A nanobody against a thioesterase domain, side chain by side chain

The starting design was a 117-residue nanobody set against a thioesterase domain-containing protein from Betaproteobacteria. Its three binding loops, CDR1 to CDR3, lay across several of the target's strands and nearby loops, while its framework met the target's N-terminal stretch. All structures and binding effects here were computed, not measured.

Target sequence: MKHLQAELAQPKQDFFGTHIPLMQHLGLQTVSSTEQEVITFLPWQACNANSRADVHGGTLMAILDFTLSAAARAQRPGSGMATIDMNSQFLLPARGDVWFKAQCLYLEGDTAYCEGGGYDEKERLLVKAAATFRVVRGS

Starting nanobody: EVQLVESGGGLVQPGRSLTLSCAASGSITTFDPMGWYRQAPGKQRELVAAIVYSSTEYADSVKGRFTISRDNAKNSIYLQMNSLRPEDTALYYCARVVYGFDPGLYWGQGTQVTVSS

Predicted starting complex, target first:
């Protein structure tokens, strides 16, 4: 049984218990992690933008790689995840803050399959991704 | 600026039910963490129930009796409180987490729930 948090989930850079220097550098904030879903949040920052002031596609991919892998880790706590492949489709410009959601759809043996996306404040899908991870020994 | 307005409190007998409502003045999304806190006389404010997207969490003392829900069309969250006990007597606050450069936890004014014979 999960213990209720002392506070509502507030923006954190705890990365669900694992120090991730790249995610800290990008300014990613973590919102929640359960076996059903993981949610992260990226405030817009000029350092993460492309030449048109949209969030760079590379930044979005980096955060999706973390957020999808976190969904797999939620089903195998204590394990690490090594990305085997990831694909993304960029559907709308990311012109502001972005929320990310991911789910692990399949986990058997040492292989996980996850999907997720990034959404704007109006909950429009900006970018989607699917990825395969190899489950590795903890940390 | 988002303002939160609670309603639905009152005086009820033990074993009865109440539904609290919280209306937000701005749009809320399924990603916004929201919840209900309560503060009884002489005690610290405590989180009672929380909702983020499809996930809910409850304090152990209310689990199985209280249910939080969200209706984005009405820009509201609710707390269904069943099998009320005298120890549920408190001022109940709606709360919302705001993200961005000035993140924070925001509160309504509260609605009083009193469970007494």
């Amino acid at each position: 049984m999960k213990h209720l948090q002392a506070e509502l989930a507030q923006p954190k850079q705890d990365f669900f218990g694992t120090h991730i220097p790249l995610m800290q550098h990008l300014g990613l904030q973590t919102v929640s992690s359960t076996e059903q879903e993981v949610i992260t949040f990226l405030p817009w920052q000029a350092c993460n933008a492309n030449s048109r002031a949209d969030v760079h596609g590379g930044t979005l991919m980096a955060i999706l790689d973390f957020t999808l892998s976190a969904a797999a880790r939620a089903q195998r706590p204590g394990s690490g995840m090594a990305t085997i492949d990831m694909n993304s489709q960029f559907l709308l410009p990311a012109r502001g803050d972005v929320w990310f959601k991911a789910q692990c759809l399949y986990l058997e043996g040492d292989t996980a399959y996850c999907e997720g996306g990034g959404y704007d404040e109006k909950e429009r899908l900006l970018v989607k991704a699917a990825a395969t991870f190899r489950v590795v020994r903890g940390s | 600026e988002v303002q939160l307005v609670e309603s639905g409190g009152g005086l009820v007998q033990p074993g009865r039910s109440l539904t609290l409502s919280c209306a937000a003045s701005g749009s809320i999304t399924t990603f916004d963490p929201m919840g209900w806190y309560r503060q009884a006389p002489g005690k610290q404010r405590e989180l009672v129930a929380a909702i983020v997207y499809s996930s809910t969490e409850y304090a152990d003392s209310v689990k199985g009796r209280f249910t939080i829900s969200r209706d984005n069309a009405k820009n509201s969250i609710y707390l269904q409180m069943n099998s009320l006990r005298p120890e549920d007597t408190a001022l109940y606050y709606c709360a919302r987490v705001v993200y961005g450069f000035d993140p924070g936890l925001y509160w309504g004014q509260g609605t009083q729930v009193t469970v007494s014979s």

Numbering runs sequentially along each chain, without an antibody scheme. The binder's Phe31 rested against the target's Ile39, Trp99, Tyr119 and Glu123, and its Tyr53 lay on the target's Glu37, Ile39 and Lys101. Framework residues Tyr37 and Leu47 met the target's Glu7 and Leu8. Each trial was compared with the best design so far, called the parent.

The first trial changed tyrosine 99 to phenylalanine in CDR3. Per the model, this probably enhanced recognition of the target greatly. Tyrosine had hydrogen-bonded to the backbone of the target's Ala9 while sitting among its Pro11, Val31, Phe41 and Trp99. Phenylalanine lost the bond, kept those four neighbors and added the target's Gln29. This largely nonpolar patch may suit a side chain with no hydroxyl to bury. The variant became the parent.

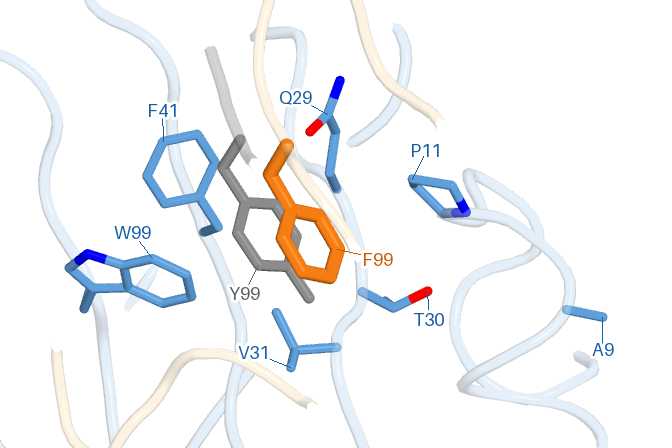
Tyrosine 99 to phenylalanine, with the old side chain gray, the new one orange, and target residues including Ala9, Pro11, Val31, Phe41 and Trp99 blue. These views use one predicted model apiece and draw its polar contacts as dashes; the description keeps to bonds found in a majority of the models.

Next came phenylalanine 101 to arginine, also in CDR3, which I'd call a winner for predicted binding. Phenylalanine had touched the target's Pro43 and Gln45, whereas arginine found no lasting partner. The binder's Ser55 gained a hydrogen bond to the target's Gln36, but the contacts offered no clear explanation. The replacement was carried forward.

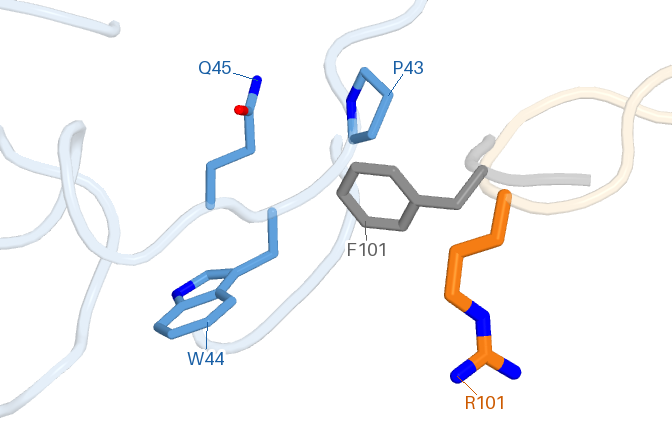
Phenylalanine 101 to arginine, near the target's Pro43, Trp44 and Gln45.

Changing neighboring glycine 100 to glutamine left predicted binding about the same. A backbone hydrogen bond to the target's Gln29 gave way to contact with its Phe41 and hydrogen bonds to its Asp97 and Glu121. CDR1 lost contacts meanwhile, perhaps cancelling the benefit, and the parent stayed.

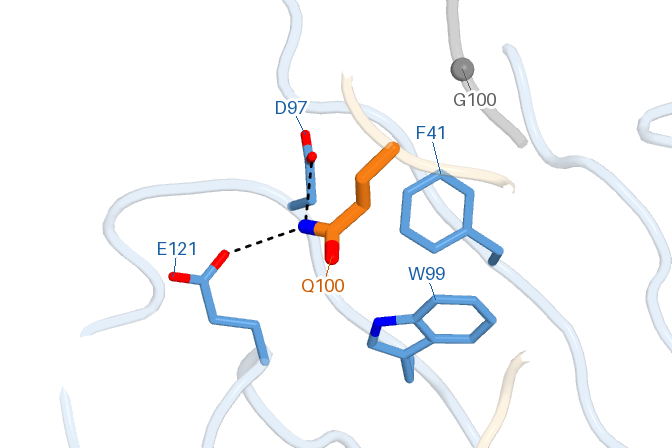
Glycine 100 to glutamine near the target's Phe41, Asp97 and Glu121, with the old binder laid onto the new pose.

For valine 98 to proline in CDR3, the prediction was a large loss of affinity. Valine had only grazed the target's Pro11, and proline made no consistent contact, so little was lost directly. Proline restricts the backbone and removes an amide hydrogen, which may have disturbed the loop beside the binder's Phe99.

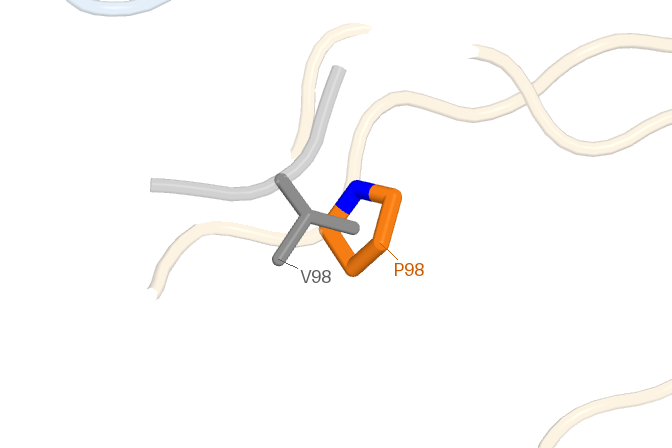
Valine 98 to proline, with no target residue close enough to be drawn.

With serine 55 changed to isoleucine in CDR2, the modelled nanobody bound less favorably than the parent. Serine had hydrogen-bonded to the target's Thr34, Gln36 and Glu37, while isoleucine merely leaned on the last two. A branched hydrocarbon seemed a poor substitute for a small hydroxyl at this polar spot.

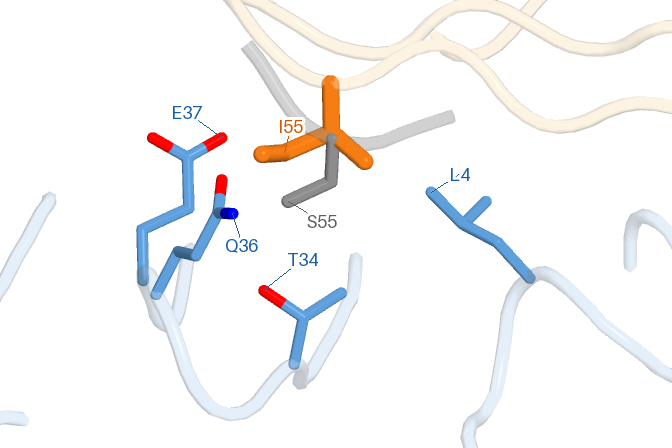
Serine 55 to isoleucine, beside the target's Thr34, Gln36 and Glu37.

The sixth trial combined threonine 30 to arginine in CDR1 with glutamate 57 to glutamine in CDR2. The complex was predicted to be tighter than the parent's. Arginine kept threonine's backbone hydrogen bond to the target's Glu123 and formed a salt bridge with that acidic residue. Glutamine shed a negative charge and stayed on the target's Leu4, but left its Met1. The salt bridge was a plausible contributor, though this trial could not divide the credit. Both replacements entered the parent.

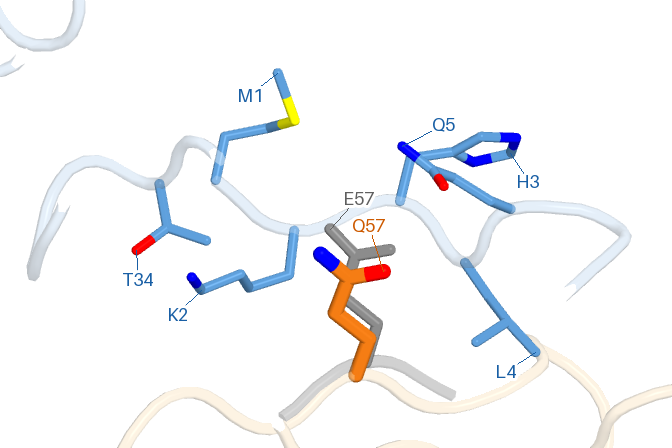
Glutamate 57 to glutamine, near the target's Met1 through Gln5 and Thr34.

Serine 54 to glutamate and serine 55 to glycine came together in CDR2 and, according to the model, probably impaired recognition. Both positions made backbone hydrogen bonds to the target's Glu37, but the serines' side-chain bonds to its Thr34, Gln36 and Glu37 were gone. The new glutamate also brought a like charge close to that Glu37. Repulsion, the missing hydroxyls or both could have been responsible.

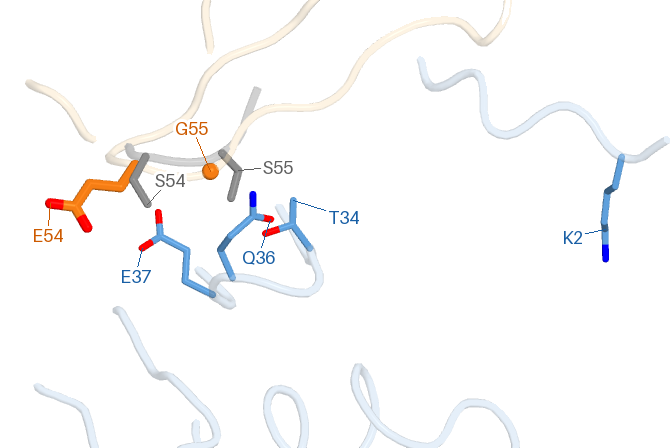
Serine 54 to glutamate and serine 55 to glycine, beside the target's Thr34, Gln36 and Glu37.

Phenylalanine 31 to isoleucine in CDR1 was paired with arginine 96 to methionine in CDR3, and I'd call the pair a heavy loser for predicted binding. Phenylalanine had sat against the target's Ile39, Trp99 and Tyr119, while arginine only brushed its Leu8. The variant could not be placed reliably, leaving its contacts unknown and the blame unassigned.

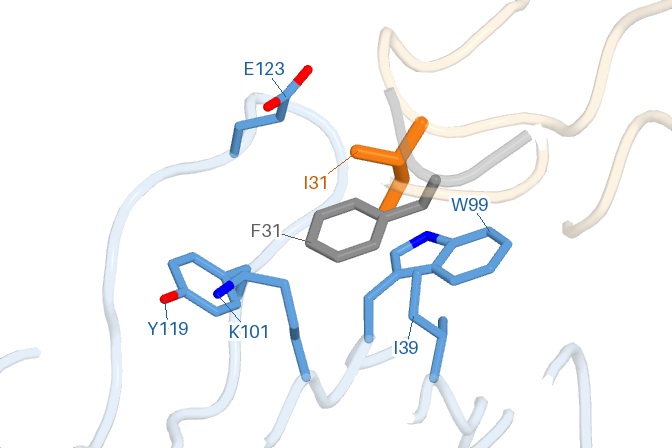
Phenylalanine 31 to isoleucine, laid onto the earlier design's pose near the target's Ile39, Trp99 and Tyr119.

The variant with only phenylalanine 31 to histidine showed far poorer predicted binding. Again, no trustworthy pose emerged. Histidine is aromatic but smaller and more polar, so the patch around the target's Ile39, Trp99 and Tyr119 may need a more substantial hydrophobic ring.

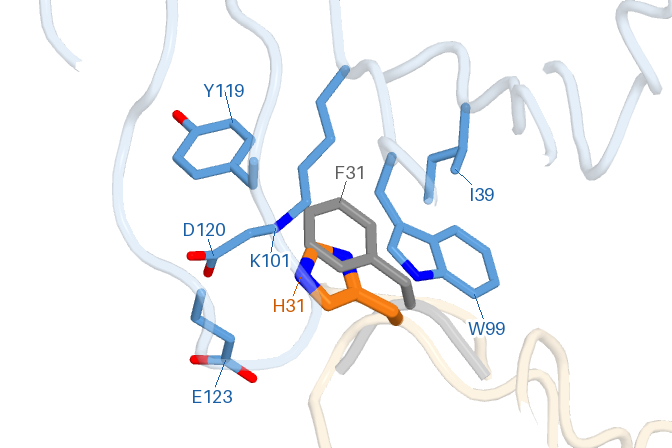
Phenylalanine 31 to histidine, with the target's Ile39, Trp99, Tyr119 and Glu123.

Glutamine 57 to asparagine in CDR2 gave roughly equal predicted affinity. The shorter amide exchanged contact with the target's Leu4 for a hydrogen bond to the backbone of its Gln5. It looked like an even trade, and glutamine stayed.

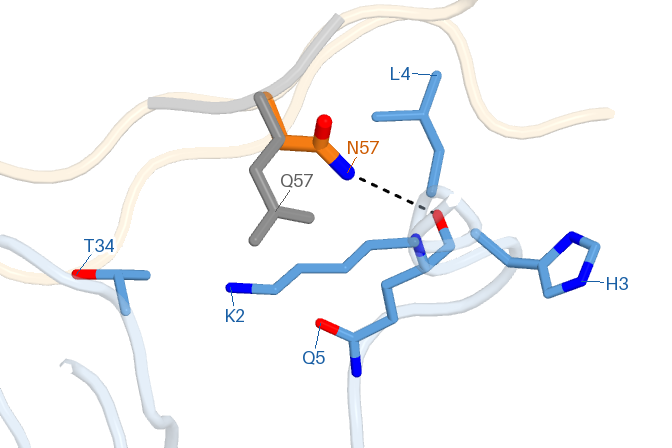
Glutamine 57 to asparagine, near the target's Leu4 and Gln5.

In the computed complex, the CDR1 variant proline 33 to asparagine bound far less favorably than the parent. Proline had only skimmed the target's Leu8, Ala9 and Val31. Asparagine hydrogen-bonded to the Ala9 backbone, yet the binder's Val97 and Phe99 lost touch with the target's Ala9 and Gln10, respectively. Proline's value may have lain in holding the loop's shape.

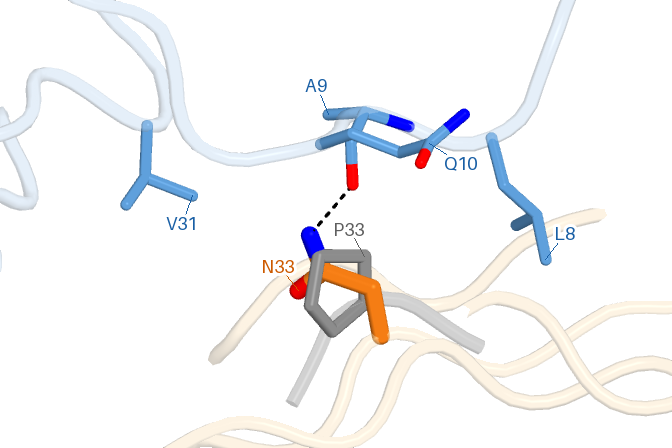
Proline 33 to asparagine, with the target's Leu8, Ala9, Gln10 and Val31.

With tyrosine 53 changed to arginine in CDR2, the complex was expected to be far looser. Tyrosine had covered the target's Glu37, Ile39 and Lys101, and the variant had no dependable pose. Arginine might seem a natural partner for the glutamate, but losing the ring or bringing positive charge near the lysine could have outweighed that.

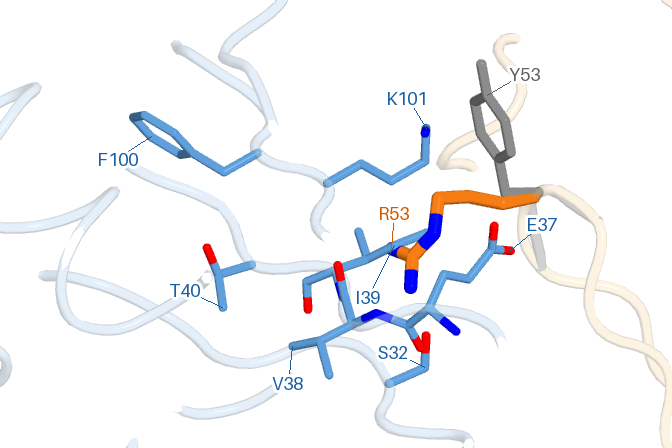
Tyrosine 53 to arginine, laid onto the earlier design's pose near the target's Glu37, Ile39 and Lys101.

Per the model, serine 55 to asparagine in CDR2 probably weakened recognition. Asparagine preserved hydrogen bonds to the target's Thr34 and Glu37 but dropped the one to its Gln36. Polarity alone apparently fell short, with serine's compact hydroxyl better placed to reach all three.

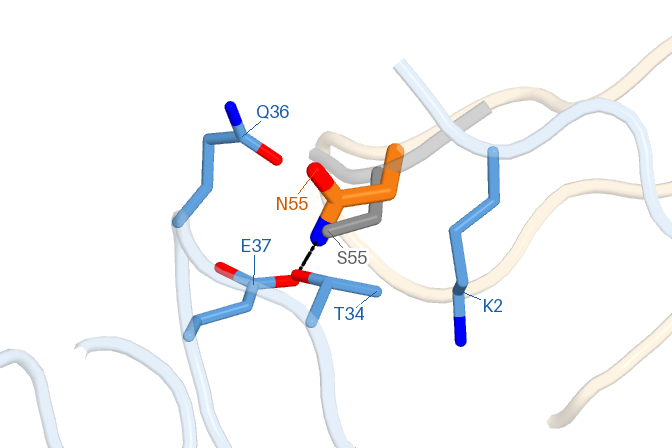
Serine 55 to asparagine, beside the target's Thr34, Gln36 and Glu37.

Arginine 30 to asparagine in CDR1 came with phenylalanine 99 to methionine in CDR3, a pairing I'd call a loser for predicted binding. Asparagine kept the backbone hydrogen bond to the target's Glu123 but lacked the charge for a salt bridge. Methionine held the target's Pro11, Phe41 and Trp99 while losing its Gln10 and Val31. On this trial alone, either could have been the cause.

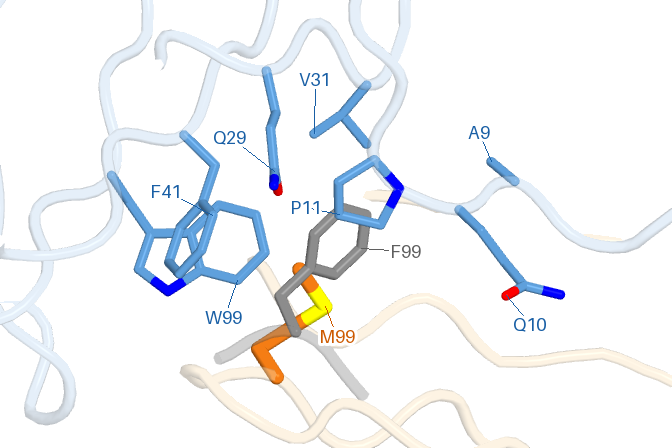
Phenylalanine 99 to methionine, among the target's Gln10, Pro11, Val31, Phe41 and Trp99.

The variant combining phenylalanine 31 to tryptophan in CDR1 with phenylalanine 99 to alanine in CDR3 showed much poorer computed binding. Tryptophan kept the old ring's neighbors and added the target's Lys101, though the binder's Arg30 lost its backbone bond to the target's Glu123. Alanine reached only the target's Phe41 and Trp99. Crowding at one site and underfilling at the other were both plausible.

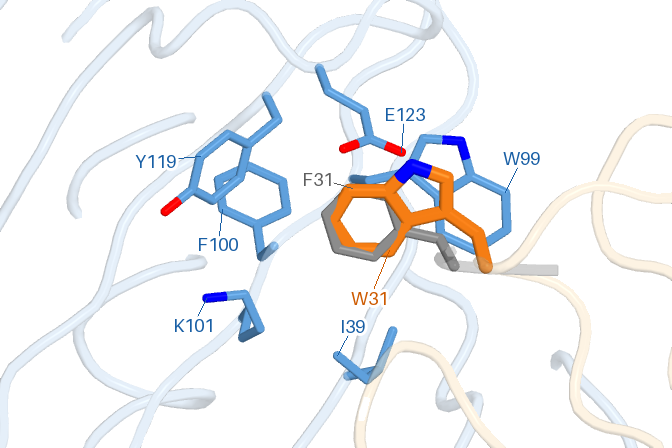
Phenylalanine 31 to tryptophan, with the target's Ile39, Trp99, Lys101, Tyr119 and Glu123.

For glutamine 57 to aspartate in CDR2, predicted affinity was about level. Aspartate still touched the target's Leu4, and the binder's Asp60 gained a hydrogen bond to the target's His3. Negative charge thus seemed tolerable here, and the parent stayed.

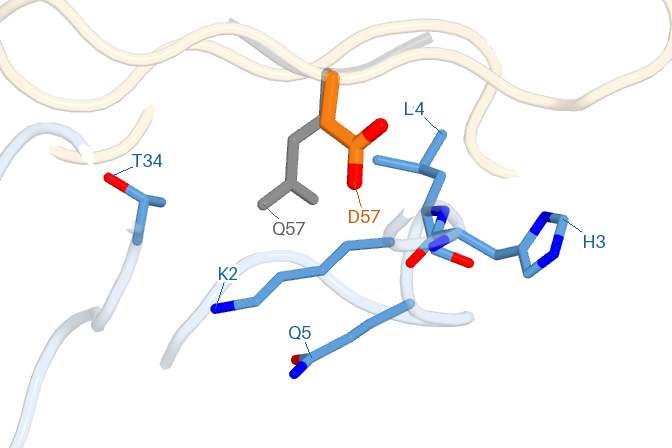
Glutamine 57 to aspartate, near the target's His3, Leu4 and Gln5.

With phenylalanine 99 to methionine alone in CDR3, the complex was predicted to be tighter than the parent's. Methionine lost the target's Gln10 but kept its Pro11, Val31, Phe41 and Trp99. Contacts alone did not explain the gain, though a flexible nonpolar chain may have fitted more comfortably. The replacement was kept. Since the earlier methionine variant differed only by arginine 30 to asparagine, that replacement appeared to be the pair's liability.

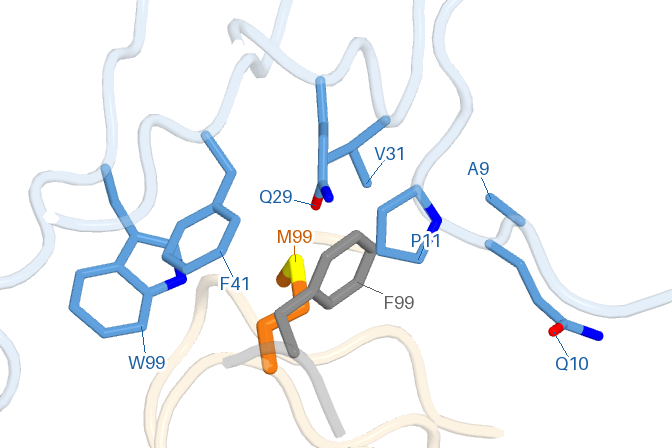
Phenylalanine 99 to methionine, with the target's Pro11, Val31, Phe41 and Trp99.

This was the best design overall, predicted to bind far better than the start. It carried threonine 30 to arginine, glutamate 57 to glutamine, tyrosine 99 to methionine and phenylalanine 101 to arginine.

Final nanobody: EVQLVESGGGLVQPGRSLTLSCAASGSITRFDPMGWYRQAPGKQRELVAAIVYSSTQYADSVKGRFTISRDNAKNSIYLQMNSLRPEDTALYYCARVVMGRDPGLYWGQGTQVTVSS

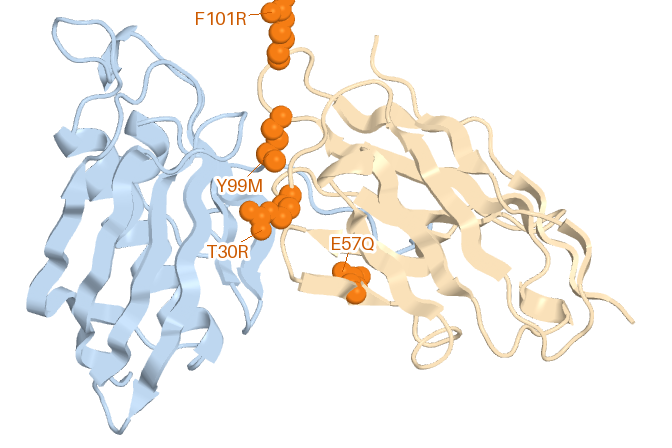
The final complex, with the target pale blue, the binder pale orange and side chains that differ from the start as orange spheres.

For this target, the predictions favor nonpolar anchors bordered by well-matched polar contacts. Binder position 99 suits methionine, or next best phenylalanine, against the target's Pro11, Val31, Phe41 and Trp99. The binder's Phe31 and Tyr53 supply rings around the target's Ile39. Arginine at binder position 30 complements the target's Glu123, and serines at 54 and 55 provide small hydroxyls around its Glu37. Framework Tyr37 and Leu47 cover the target's Glu7 and Leu8, though neither was varied.

Binder position 57 accepts glutamine, asparagine or aspartate, and 101 favors arginine over phenylalanine despite having no stable partner. The predictions argue against histidine at 31, arginine at 53 and bulkier residues at 55. They also discourage replacing the binder's Pro33 with asparagine or its Val98 with proline, a reminder that residues which hardly meet the target can still matter greatly.